Fitting an antibody to a helix-turn-helix regulator

The surface this antibody covers is a positively charged loop at the N-terminus of its target, the helix that follows it, and a helical patch from later in the chain. The target is a helix-turn-helix transcriptional regulator from Bacillales, and the binder is an Fv, the paired variable domains of a heavy and a light chain. Every structure and binding change here is computed, with nothing measured at the bench.

Target sequence: MAVTQKRTVRAKFKALRIAKGTQKKVAEDMGVTETTVRNLENGHSDPGVELVFGFANYFGVSVHDLWQDLEQKSAKRFTTQQNHYNA

Starting antibody: VH: EVQLVQSGAEVKKPGESLKISCKGSGYNFLLYDIGWVRQMPGKGLEWMGDIDPDESDITYSEKFKVQVTISADKSISTAYLQWSSLKASDTAMYYCARENYDAYGPSWNPLKYWGQGTLVTVSS VL: DIVMTQTPLSLSVTPGQPASISCRSSQSLLDIYGIIHLHWYLQKPGQSPQLLIYKASNRASGVPDRFSGSGSGTDFTLKISRVEAEDVGVYYCSQNLYEPETFGQGTKVEIK

Numbering runs sequentially along each chain. In the starting model, target K6 forms salt bridges with heavy D50, heavy E99 and light E101, while target R7 pairs with heavy D33 and D52. Along the helix, heavy D52, D54 and E55 meet target K14 or R17. Each step mutates the reference, meaning the best design so far, which is initially the starting antibody.

With heavy L30V + heavy D33E + light Y33N, the predicted grip on the target is looser than before. In the reference, heavy L30 rests against target I18, heavy D33 pairs with target R7, and light Y33 lies against target D69 and K73. Shrinking two packing residues and lengthening an acid could each spoil the fit, but the variant cannot be placed reliably, and no single mutation can be blamed.

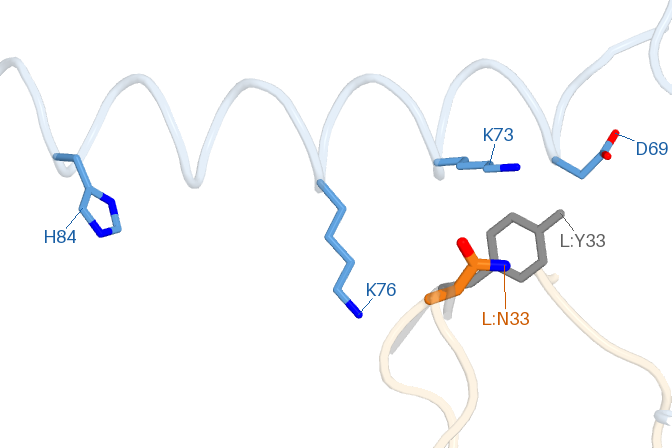
Light Y33N near target D69, K73 and K76, with the old side chain gray, the new one orange and target residues blue. In every panel, a dashed line is a polar contact in that particular model; the text follows the consensus of the predictions, so the two can differ.

The heavy D102K variant is predicted to associate far less readily than the reference. The aspartate only grazes target A11, and the variant has no dependable placement, so contacts do not explain the drop. One possibility is that a positive charge is unwelcome beside so basic a surface.

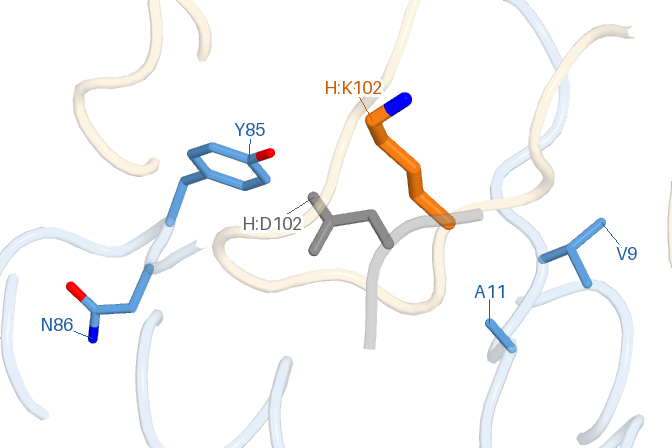
Heavy D102K near target V9 and A11, with the variant laid onto the earlier pose.

For light Y98P, the prediction is much poorer binding. The tyrosine lies along target V3, T4 and Q5, between two light-chain residues that hydrogen-bond to the target's backbone. Proline removes the aromatic ring and constrains the loop, which may disturb that pairing, though the new complex is too uncertain to show it.

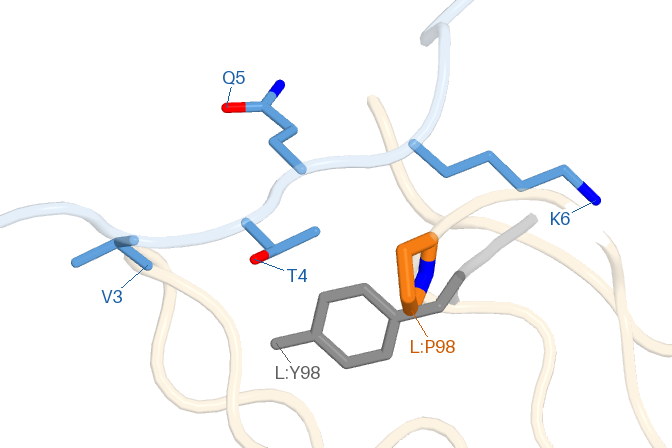
Light Y98P beside target V3, T4, Q5 and K6.

In silico, the affinity of heavy Y104P is on par with the reference. Tyrosine brushes target Q68 and Q72, and proline brushes only the latter. The aromatic ring appears to contribute little, and the reference stays.

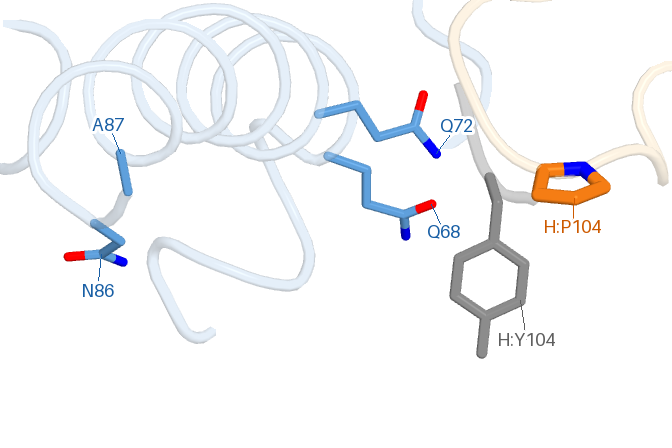
Heavy Y104P near target Q68 and Q72.

Light I32V + light Y54W is expected to leave affinity about the same. Light I32 skims target K73 and K76, and valine keeps only the faint touch on the second. Light position 54 has no lasting contact with either side chain. Both sites look peripheral, and neither mutation is kept.

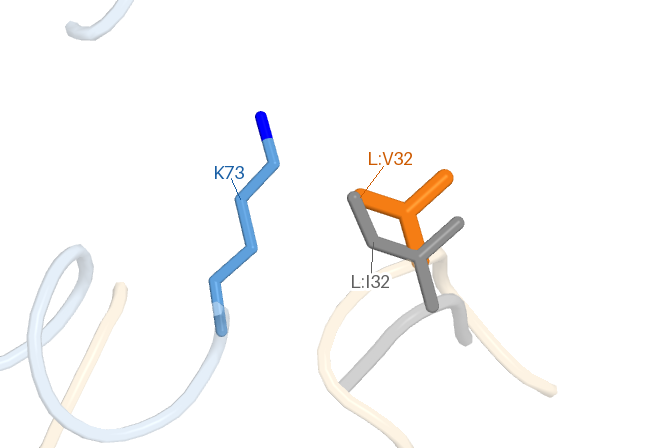
Light I32V beside target K73.

Heavy D54M + heavy S107D + light G34E seems to hurt modelled binding badly. Heavy D54 forms a salt bridge with target R17 and touches target I18, despite lying near the like-charged target E41. Heavy S107 and light G34 just reach target V9 and K76, respectively. Methionine cannot keep the salt bridge, a plausible cost, but with three mutations and no trustworthy pose the cause stays open.

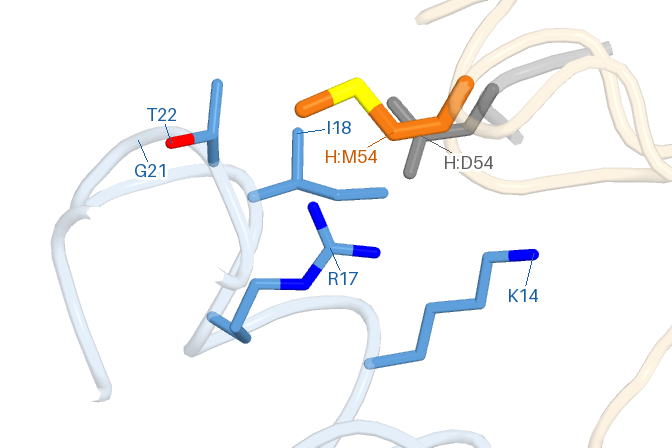
Heavy D54M near target K14, R17 and I18.

The heavy E55S variant's predicted grip is no tighter or looser than before. Serine gives up a salt bridge to target R17 and packing against target Q23, while heavy L31 takes over from heavy L30 at target I18. That bridge seems dispensable, perhaps because heavy D54 also pairs with the arginine. The reference is unchanged.

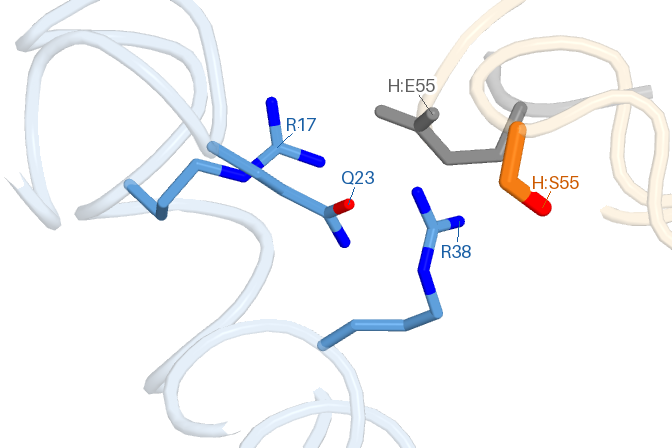
Heavy E55S near target R17, Q23 and R38.

Heavy W108S is predicted to associate about as readily as the reference. Tryptophan hydrogen-bonds to the backbone of target K6 and R7 and to target T8, and presses against the latter two. Serine holds none of these contacts, although heavy L31 gains one with target K14. The contacts do not explain why so large a loss costs so little. The mutation is not kept.

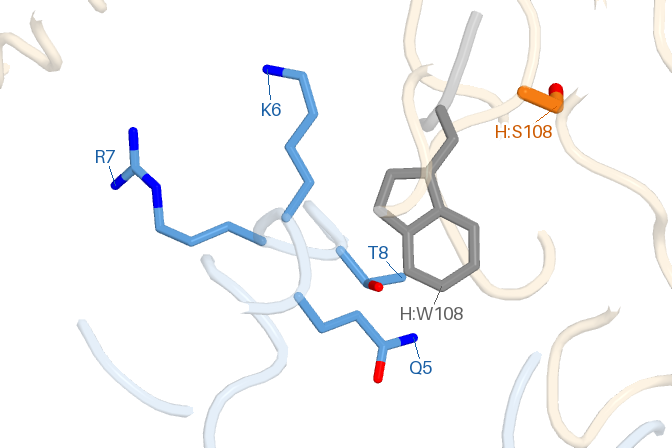
Heavy W108S beside target K6, R7 and T8.

For light Y98V, the computed result is poorer binding. Valine is hydrophobic but probably too short to cover target V3, T4 and Q5 as tyrosine does. That remains an inference, because the variant's position on the target is uncertain.

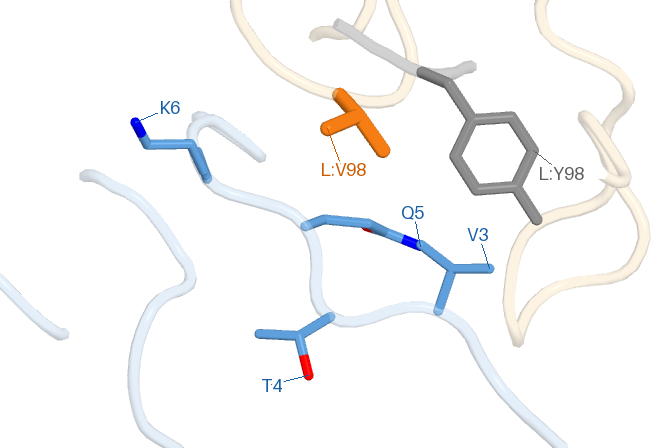
Light Y98V beside target V3, T4, Q5 and K6.

In silico, heavy A103H + heavy W108N + light Q27M roughly matches the reference in affinity. Heavy position 103 still grazes target Q68, and asparagine reduces the tryptophan's contacts with target K6, R7 and T8 to faint touches. Light M27 settles against target V3, which glutamine only brushed, but light I2 loses its own contact there. These trades may cancel or may each be small. The starting antibody remains the reference.

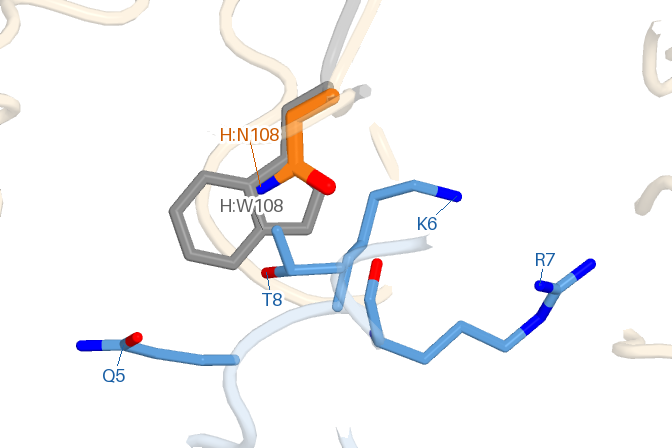
Heavy W108N beside target K6, R7 and T8.

Heavy P106L + light E99V is expected to raise affinity, and it becomes the reference. Where proline rested on target T8, leucine reaches target R10, G43 and D69, spanning three separate parts of the sequence. Light V99 keeps the backbone hydrogen bond to target T4 and the packing against target K6, neither of which requires an acid. Elsewhere, heavy L31 gains target K14 and I18, and heavy D50 adds a salt bridge to target R7. Packing is lost between heavy E55 and target Q23, and between light L97 and target Q5. The leucine's reach is an attractive explanation, but the two mutations are not separated.

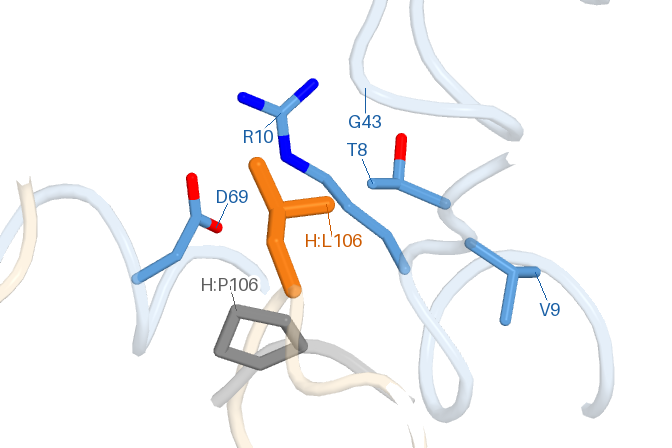
Heavy P106L among target T8, R10, G43 and D69.

Heavy E99D + heavy N109P seems to hurt predicted binding. Aspartate is one carbon shorter than glutamate, and the salt bridge to target K6 fades to a marginal contact. Heavy D57 also loses its packing against target R7, as does heavy Y101 against target A11. Lost reach may be the problem, or the proline may reshape the loop, even though heavy position 109 has no persistent target contact before or after.

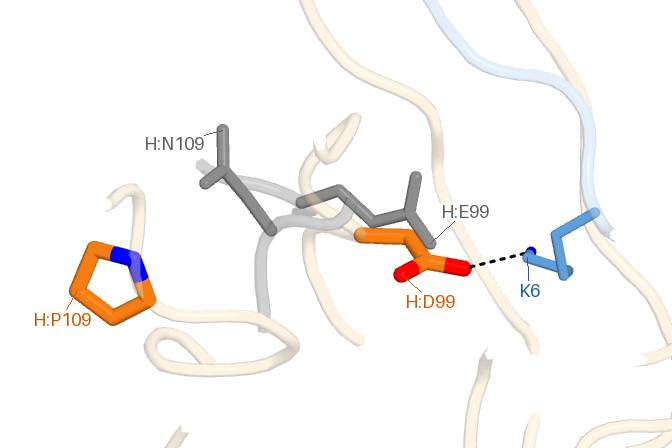
Heavy E99D + heavy N109P with target K6.

The light Y98I variant's modelled grip is looser than before. In this reference tyrosine covers target V3 and Q5, and isoleucine keeps only the first. New packing of heavy D52 against target R7 and light V99 against target T4 apparently does not compensate. Together with proline and valine, this suggests that the site favors tyrosine's long, flat side chain.

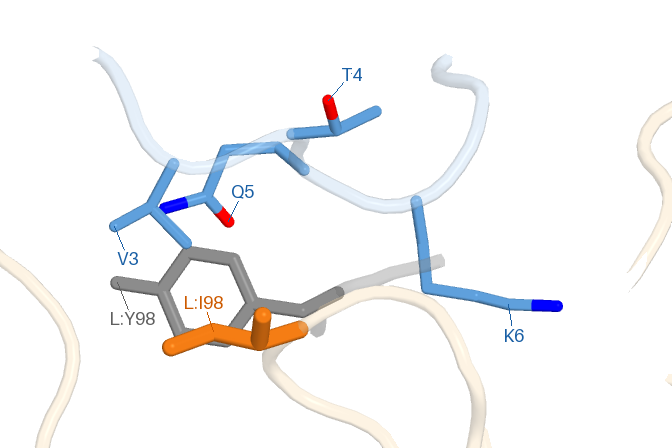
Light Y98I beside target V3, T4, Q5 and K6.

Heavy D52Y + heavy E55H is predicted to associate less readily than the reference. Heavy position 52 trades its salt bridge with target K14 for packing and hydrogen bonds at target R17 and Q23. Heavy H55 keeps the glutamate's hydrogen bond to target Q23 and leans against target Q23 and R38. The antibody also sits differently, so these contacts belong to another, apparently less favorable, arrangement.

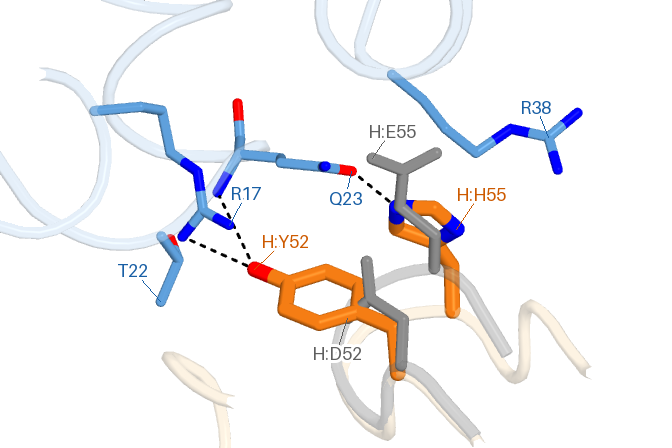
Heavy D52Y + heavy E55H near target R17, Q23 and R38, with the old binder laid onto the new pose.

For heavy E55Q, the prediction is improved binding, and the mutation joins the reference. The glutamate hydrogen-bonds to target Q23 but sits near the negative target E41. Glutamine, neutral and similar in size, packs against target Q23. Heavy D54 gains a salt bridge to target K14, while heavy W108 lets go of target R7. Removing repulsion while keeping reach may be what helps: serine, tried on the starting antibody, removed the charge but also lost contact.

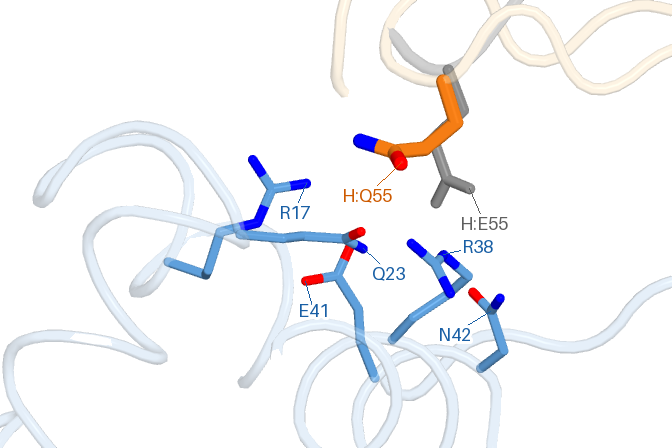
Heavy E55Q near target R17, Q23 and E41.

In silico, the affinity of heavy D102H is level with the reference, and it is not kept. A faint contact shifts from target A11 to V9, heavy Y101 gains a hydrogen bond to target K14, and heavy Y104 meets target T8. The acid thus seems unnecessary. Since histidine is mostly neutral, lysine's earlier penalty may reflect its positive charge, although the reference has changed in between.

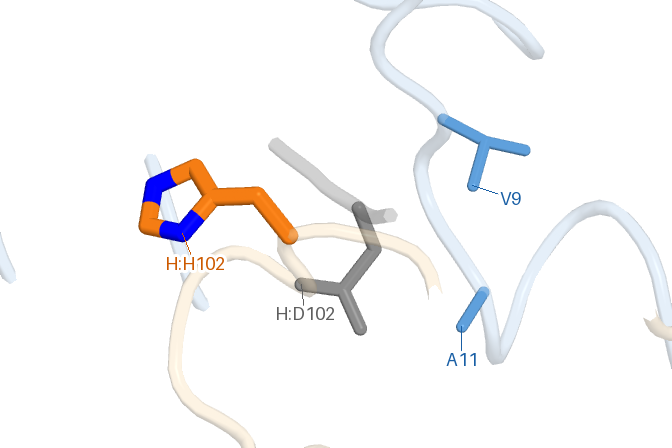
Heavy D102H near target V9 and A11.

Heavy E99Y + heavy Y104P + light A56V is expected to raise affinity, and all three mutations are carried forward. Heavy Y99 replaces the salt bridge to target K6 with a hydrogen bond. Heavy P104 rests against target Q68 as tyrosine did, and light position 56 still makes no sustained contact. Heavy L106 regains target G43, while heavy D54 loses its bridge to target K14. The proline alone was neutral earlier, but no mutation here can be given sole credit.

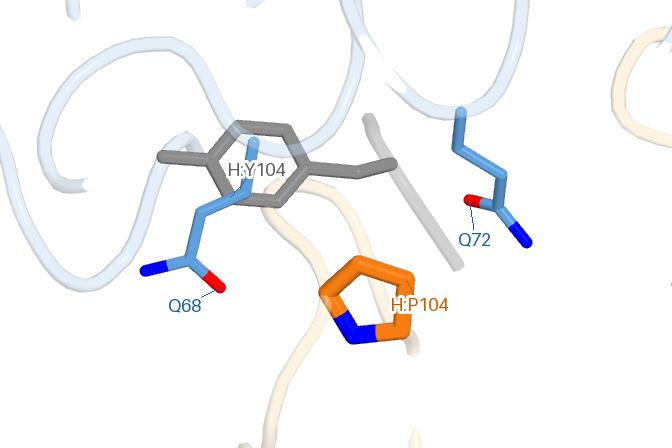
Heavy Y104P near target Q68 and Q72, with the old binder laid onto the new pose.

That design is the best overall, combining heavy E55Q + E99Y + Y104P + P106L with light A56V + E99V. It is predicted to bind far better than the starting antibody, and its interface is modelled with confidence.

Final antibody: VH: EVQLVQSGAEVKKPGESLKISCKGSGYNFLLYDIGWVRQMPGKGLEWMGDIDPDQSDITYSEKFKVQVTISADKSISTAYLQWSSLKASDTAMYYCARYNYDAPGLSWNPLKYWGQGTLVTVSS VL: DIVMTQTPLSLSVTPGQPASISCRSSQSLLDIYGIIHLHWYLQKPGQSPQLLIYKVSNRASGVPDRFSGSGSGTDFTLKISRVEAEDVGVYYCSQNLYVPETFGQGTKVEIK

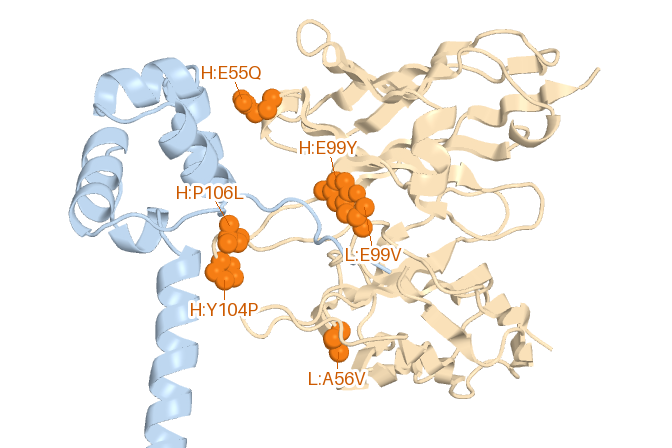
The whole final complex, with the target pale blue, the binder pale orange and side chains that differ from the start as orange spheres.

The predictions favor a binder that meets this target's basic residues with acids: heavy D33, heavy D50 and light E101 around target K6 and R7, and heavy D52 and D54 at target K14 and R17. Light L97 and V99 pair with the backbone of the target's N-terminal loop, and between them tyrosine is preferred to every replacement tried. Heavy L30 and L31 supply hydrophobic packing on the helix, and light Y33 covers target D69 and K73.

Acid is not favored everywhere. Heavy position 55 does best with neutral glutamine. Judging from combined mutations, heavy position 99 suits a side chain long enough to bond with target K6, charged or not, and heavy position 106 suits a hydrophobic one with leucine's reach. Heavy positions 104 and 108 tolerate smaller residues. The predictions argue against lysine at heavy position 102 and against proline, valine or isoleucine at light position 98. Less certainly, they also disfavor shortening heavy position 99 or trading the aspartates at heavy positions 52 and 54 for bulky neutral residues.